# Designing a minibinder against a UspA-like protein

The target was the universal stress protein UspA-like protein from Halococcus thailandensis.

Target sequence: MGALGGVADDLLIPTDGSEPAAAAVSHGIAIAEAIGARIHAVNIIDADALAPTPEHTAPKKLLDRFEAEGERTTGEIATRATNAGVDVTTSVREGYPTRDLLAYADAHNIDLIAMGTTGQTNLNRYLLGSTAERVIRHAEVPVLAVNAKGSMKR

Starting binder: PISPKEFFEEFIKGLSPRRQKRAREYMKYVDIFPGGADVYDNGATKDPKARAIVRAIYDVLIRLFLDDDDDDDEDDDEDQ

The two are predicted to dock like this:
């Protein structure tokens, strides 16, 4: 165990493949490497994004695209974590992002959540109703929130 | 240490004024929320584990980011 080891063993990085999520990934990997934590890279495919349209039911190709994208983005996180010597697991699930991220955190004894934010920062740091805002409001563990502009220098 | 920002300010007190300014610029885009009972009005999180994790995050980010970013900006860097 390093000097910072044991303070947190499991770090959750939710990802939807967006640019704000990428900044959180970079920060999360750097932290996990330094403290010896394992990373959980999790994508929740939003069930509401799969809801039937007025024209027809959600096509299989839409779900396949979301699954492929989730696998790609969590896989990219896993590759980067492994290259940094950090243990990692991935999960892609259909559900409701806020509810199911918090449920994942509880079920897997997550000690820390690292999330990207997409907000315009003119009036506040986060969009009302965003997944990040809702996770921050309800999380039982620390949340590191990284704005898209907060890229790490490397 | 009452809020995440107050934890941050306590942590950077040992840095030079220039490094403190740079740390503040970087941390404008990063917020750390301790989670659980959000009792910021009495000035302290009630969860010692959350406090330890928040402190560890600040320590990691400040050490790794500022040391790498700021090697030449602090002074003439040729021989330290």
């Amino acid at each position: 165990m390093g000097a910072l080891g044991g303070v947190a063993d499991d770090l959750l990085i939710p990802t939807d493949g967006s640019e704000p999520a990428a900044a959180a990934v970079s920060h999360g990997i750097a932290i996990a490497e330094a403290i010896g934590a394992r990373i959980h890279a999790v994508n929740i495919i939003d069930a509401d994004a799969l809801a039937p349209t007025p024209e027809h039911t959600a096509p299989k190709k839409l779900l396949d695209r979301f699954e492929a994208e989730g696998e790609r983005t969590t896989g990219e996180i896993a590759t980067r974590a492994t290259n940094a010597g950090v243990d990692v697991t991935t999960s892609v699930r259909e559900g409701y992002p806020t509810r199911d991220l918090l449920a994942y955190a509880d079920a897997h004894n997550i000690d820390l959540i690292a999330m990207g934010t997409t907000g315009q920062t003119n009036l506040n740091r986060y969009l009302l109703g965003s997944t990040a805002e809702r996770v921050i409001r309800h999380a039982e563990v620390p949340v590191l929130a990284v704005n898209a502009k907060g890229s790490m220098k490397r | 240490p009452i809020s995440p920002k107050e934890f941050f300010e306590e942590f950077i007190k040992g840095l030079s004024p220039r490094r403190q300014k740079r740390a503040r610029e970087y941390m404008k885009y990063v917020d750390i929320f301790p989670g659980g009972a959000d009792v910021y009005d009495n000035g302290a999180t009630k969860d010692p584990k959350a406090r330890a994790i928040v402190r560890a995050i600040y320590d990691v980010l400040i050490r790794l980011f500022l040391d790498d970013d700021d090697d030449d900006d602090e002074d003439d860097d040729e021989d330290q």

None of these binders was made or assayed; all structures and binding effects were predicted.

## The binder's third helix and its strand

The first design combined K49F, V60L and F65L. In the starting binder, its parent, K49 formed a salt bridge with target D111, V60 rested on target I31 and A34, and F65 had no lasting contact. In predicted binding, this was neither a gain nor a loss, and the parent was kept, as it was whenever a design did not beat it. L60 held the same partners, and the lost salt bridge appeared dispensable in this combination.

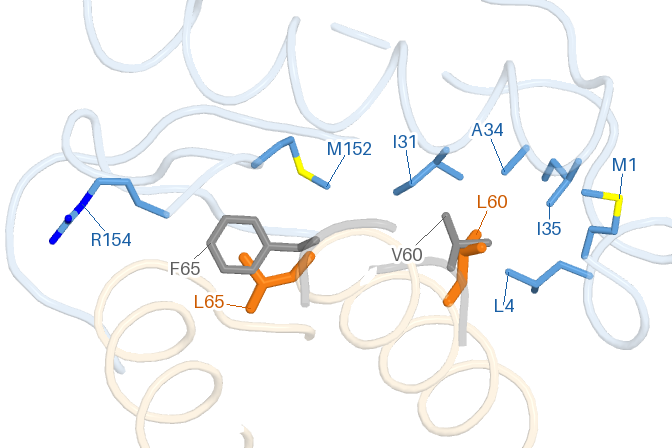
V60L and F65L near target I31, A34 and M152, with old side chains gray, new ones orange and target residues blue. These views use one predicted model apiece and draw its polar contacts as dashes; the text follows the consensus of the predictions, so the two can differ.

Next came P1G, Y29N and D31G. P1 had no steady partner, while Y29 and D31 made backbone hydrogen bonds to target N147 and A145, and D31 also engaged target R125 and Y126. Modelled binding strength seemed level with the parent's. Both backbone bonds survived, suggesting that main-chain pairing mattered more here than the aspartate's charge.

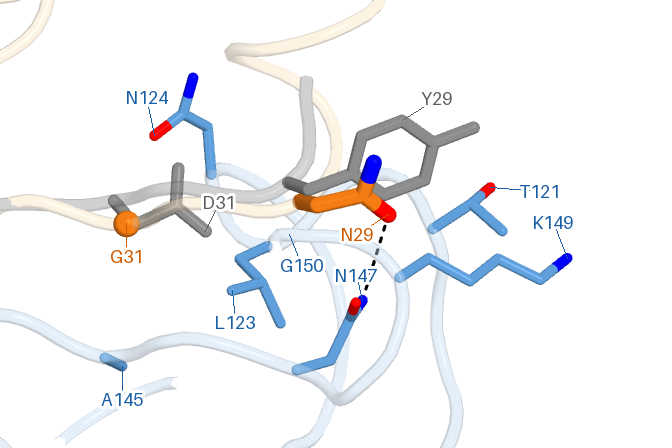
Y29N and D31G beside target A145, N147 and K149.

I32L, P34V and I53L replaced two lightly engaged residues and I53, which nestled among target V7, A8, D111, L112 and P142. The computed binding outlook was negative. L32 and V34 settled against target L144 and P142, but L53 retained only target A8 and D111. Leucine's different branching may have suited that hollow poorly.

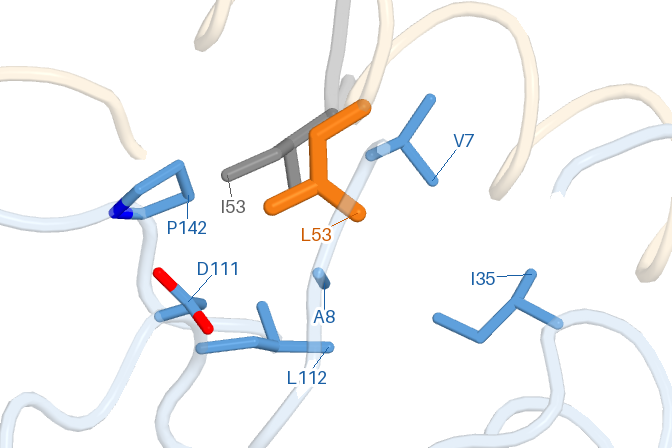
I53L among target V7, A8, L112 and P142.

In F7M, Y29H and V30I, the old F7 had no steady contact, Y29 lay along target N147, K149 and G150, and V30 only grazed the target. If tested, this design would be expected to come out ahead, and it became the parent. H29 kept the backbone bond, and I30 reached target V146. Its extra carbon plausibly improved hydrophobic packing, although no substitution was isolated.

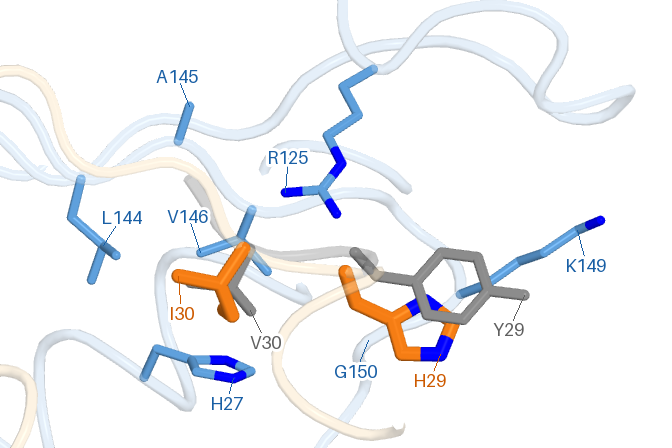
Y29H and V30I with target L144, V146 and K149.

I53V, I57Q and L61R altered one helical face, where I53 and I57 shared target L112, and I57 and L61 shared target I31. In terms of binding, this was predicted to be a large step backward. The binder could not be placed reliably, perhaps because polar side chains now faced a largely hydrophobic surface.

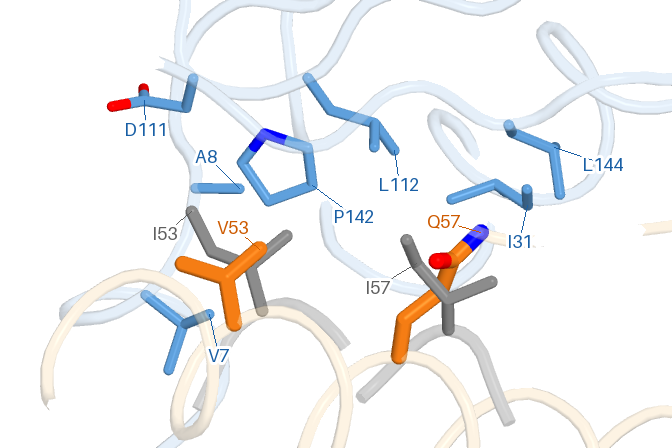
I53V and I57Q with target I31, L112 and P142.

Y26V, F33W and L61E changed two partners of target H27, Y26 and L61, along with F33, which lay against target Y126 and I136. Computed binding strength seemed about equal to the parent's. V26 lost its hydrogen bond to target H27, but E61 made one, possibly compensating. W33 kept target I136 and the backbone bond to target V143.

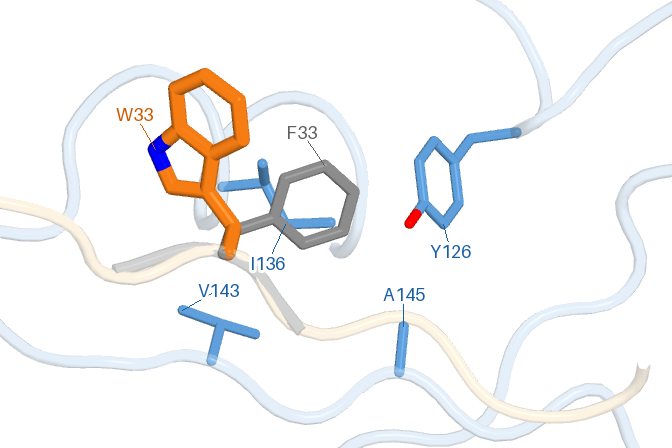
F33W beside target Y126, I136 and V143.

## The helix end, the strand and the adjoining loop

Before I32V, L64R and F65M, I32 leaned on target L144, L64 brushed target A30, and F65 had no stable partner. The predicted outlook was positive, and this design became the parent. R64 lay against target A30 and M152, and binder F33 gained side-chain contact with target V143, while V32 loosened and M65 stayed free. Arginine's reach may have helped, but the credit belonged to the set.

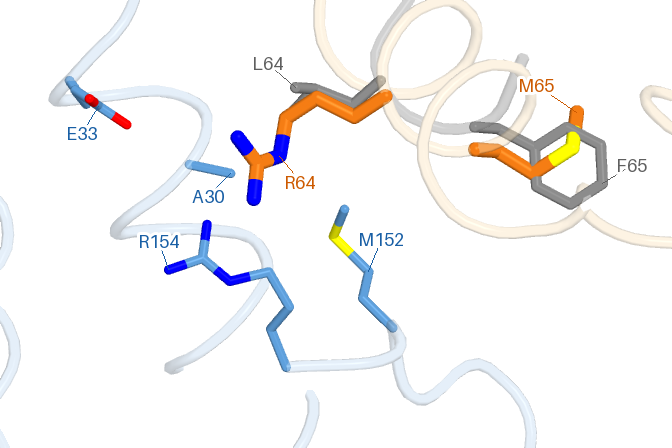
L64R and F65M near target A30, E33 and M152.

G35P, I57T and D68S followed. G35 skimmed the target's A139–P142 loop, I57 touched target I31 and L112, and D68 grazed the target's tail. If tested, the design should fall behind the parent, according to the prediction. P35 pressed onto the loop and T57 traded target L112 for L144, while binder I30, D31 and F33 lost contacts. A rigid proline might have shifted the neighbouring strand.

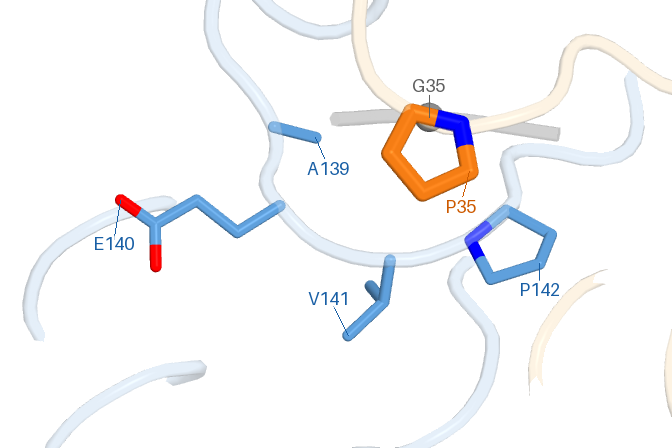
G35P against target E140, V141 and P142.

H29F, F33K and A56G replaced a histidine on target K149 and G150, a ring on target Y126, I136 and V143, and a marginally involved alanine. For binding, this was a modelled step backward. K33 kept its backbone bond but, of its side-chain partners, only target I136. Lost aromatic packing probably outweighed new hydrogen bonds from binder R64.

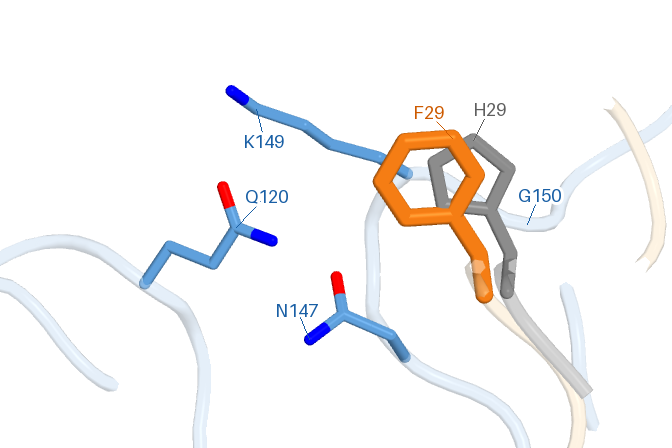
H29F beside target N147, K149 and G150.

H29Y, F33Y and I57V changed the same two rings, plus the isoleucine on target I31 and L112. Predicted binding strength seemed level with the parent's. Y29 kept its backbone bond, Y33 met target I136 and A145, and V57 retained both partners. Preserving aromatic and aliphatic character apparently sufficed.

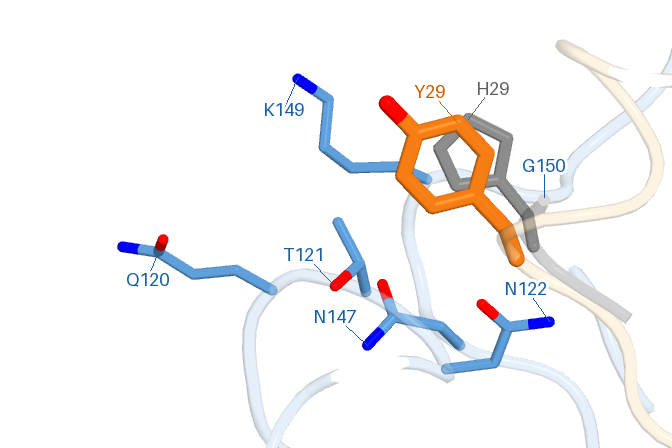
H29Y beside target N147, K149 and G150.

In V32M, A37D and L61R, the first two positions had scarcely met the target, whereas L61 sat on target H27, I31 and L144. The computed outlook was strongly negative. R61 hydrogen-bonded to target H27 and reached M152, leaving the hydrophobic pair. That loss may have hurt, as may placing D37 near the like-charged target E140.

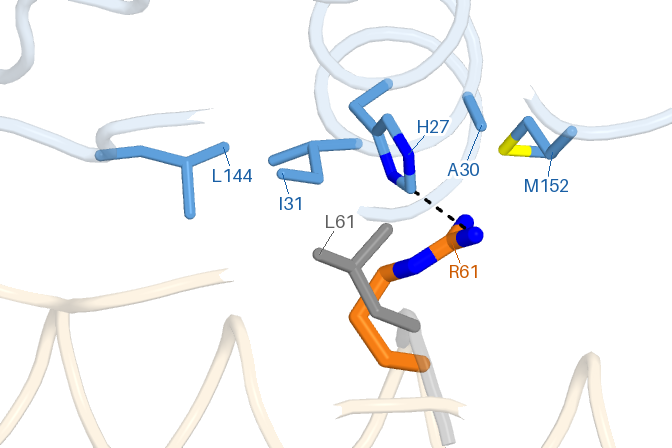
L61R among target H27, I31, L144 and M152.

Y26R, G35I and I57F replaced the tyrosine bonded to target H27, the glycine beside the target loop, and the isoleucine on target I31 and L112. In a test, this design would be expected to trail the parent badly. No dependable bound arrangement emerged, so contacts could not explain the result; crowding by larger side chains was one possibility.

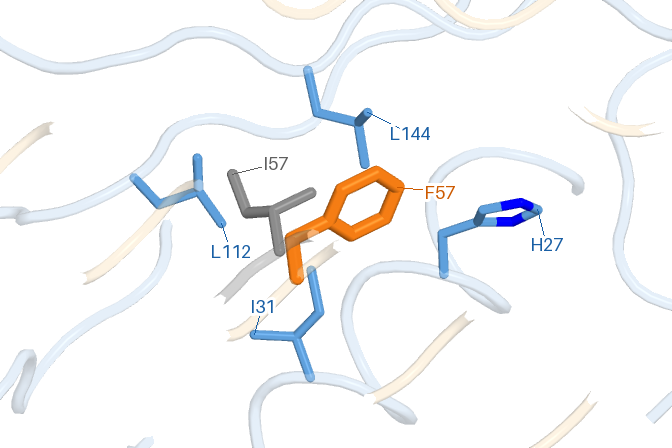
I57F with target H27, I31, L112 and L144.

## The hydrophobic centre and its polar rim

D31G, A50H and I57T altered residues that had, respectively, bonded to target Y126 and A145, brushed target P142, and rested on target I31 and L112. Predicted binding showed neither gain nor loss. G31 kept its backbone bond, H50 leaned on target P142, and T57 held only target I31. New hydrogen bonds from binder Y26 and I30 may have offset the losses.

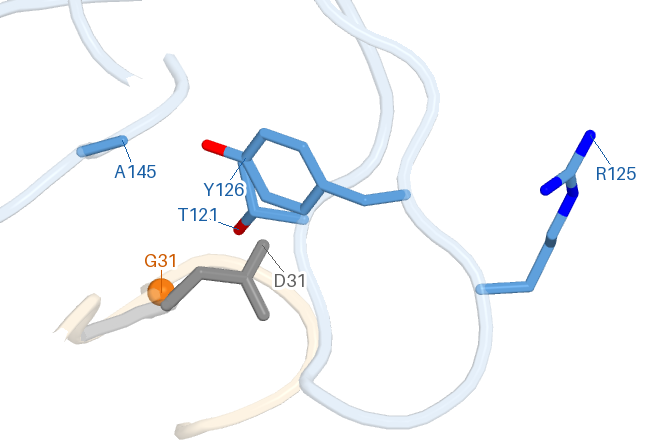
D31G near target R125, Y126 and A145.

P34L, I57V and D68N changed that same isoleucine and two residues lightly touching the target's loop and tail. Modelled binding seemed weaker than the parent's. V57 kept its partners, but binder I30, F33 and R64 each lost packing. Because I57V had been tolerated earlier, the other substitutions were likelier causes.

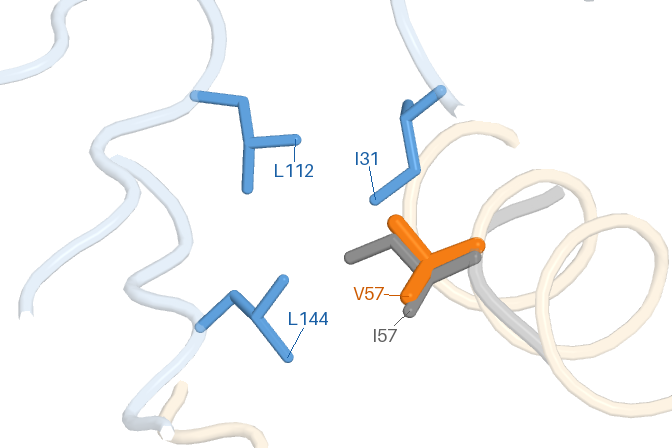
I57V with target I31, L112 and L144.

Y26S, F33Y and L61T again replaced two partners of target H27 and the ring on target Y126, I136 and V143. The predicted outlook was negative. Neither S26 nor T61 held a steady contact. F33Y had been tolerated before, so the shortened side chains around target H27 were the more plausible explanation.

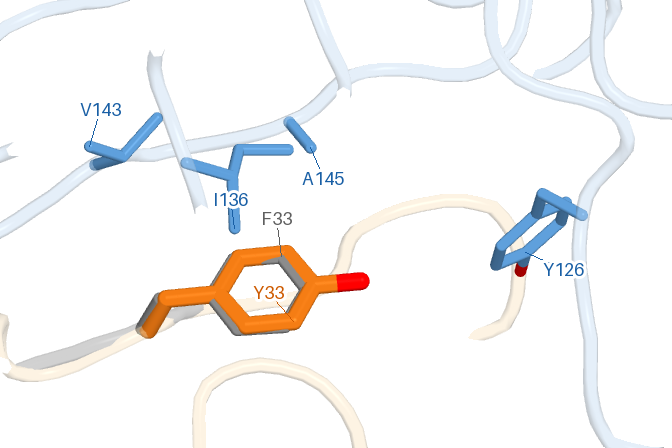
F33Y beside target Y126, I136 and A145.

Before K49Y, A50S and D68E, K49 paired with target D111, while A50 and D68 grazed target P142 and the tail. If tested, this design would be expected to finish behind the parent. Y49 hydrogen-bonded to target V7 and D111, and E68 formed a salt bridge with target R154, but binder I30 lost target L144 and V146. Polar gains, which compete with water, perhaps could not repay the lost packing.

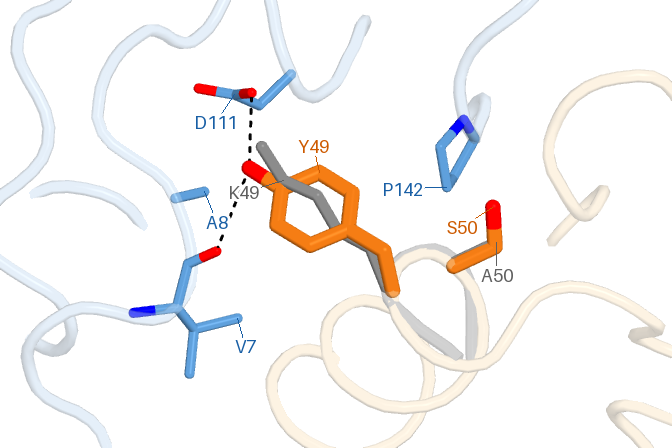
K49Y and A50S near target V7, D111 and P142.

Y26K, D31G and R64K replaced side chains bonded to target H27 and Y126, and the arginine on target A30 and M152. In computed binding, this was a large step backward. K26 had no steady partner, K64 only brushed target A30, and G31 lost the backbone bond to target A145. Earlier D31G designs had kept that bond, so the combination probably did the damage.

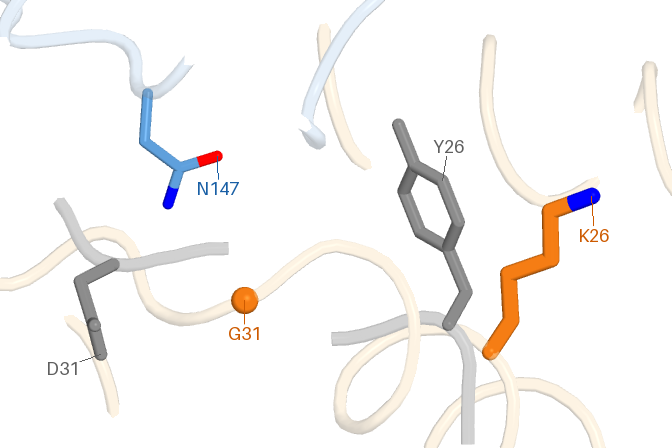
D31G and Y26K near target N147, with the old binder laid onto the new pose.

## The whole interface

The best design carried F7M, Y29H, V30I, I32V, L64R and F65M. It was predicted to bind far better than the starting binder, with a confidently modelled interface.

Final binder: PISPKEMFEEFIKGLSPRRQKRAREYMKHIDVFPGGADVYDNGATKDPKARAIVRAIYDVLIRRMLDDDDDDDEDDDEDQ

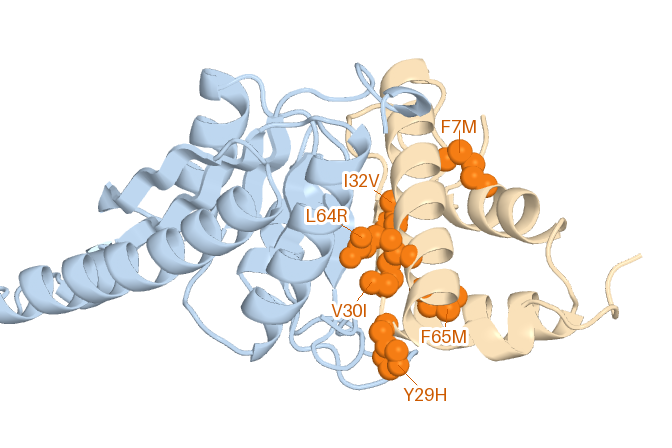
The final complex, with the target pale blue, the binder pale orange and side chains that differ from the start as orange spheres.

The predictions favored a binder whose backbone at positions 29, 31, 33 and 36 paired with target N147, A145, V143 and A139. Along that stretch, they favored isoleucine at 30 against target L144 and V146, and an aromatic ring at 33 against target I136. Positions 29 and 31 were more permissive while the backbone bonds held.

On the helix, they favored aliphatic side chains at 53, 57, 60 and 61 over the surface around target I31 and L112, flanked by K49 near target D111 and R64 on target A30 and M152. Valine or threonine at 57 and glutamate at 61 were tolerated in some combinations.

Designs fared worse with replacements for binder P34, G35, I53 or D68, positive charges at 26, 33 or 61, or glutamine or phenylalanine at 57. Because substitutions always came in groups, each of these cautions remained an inference.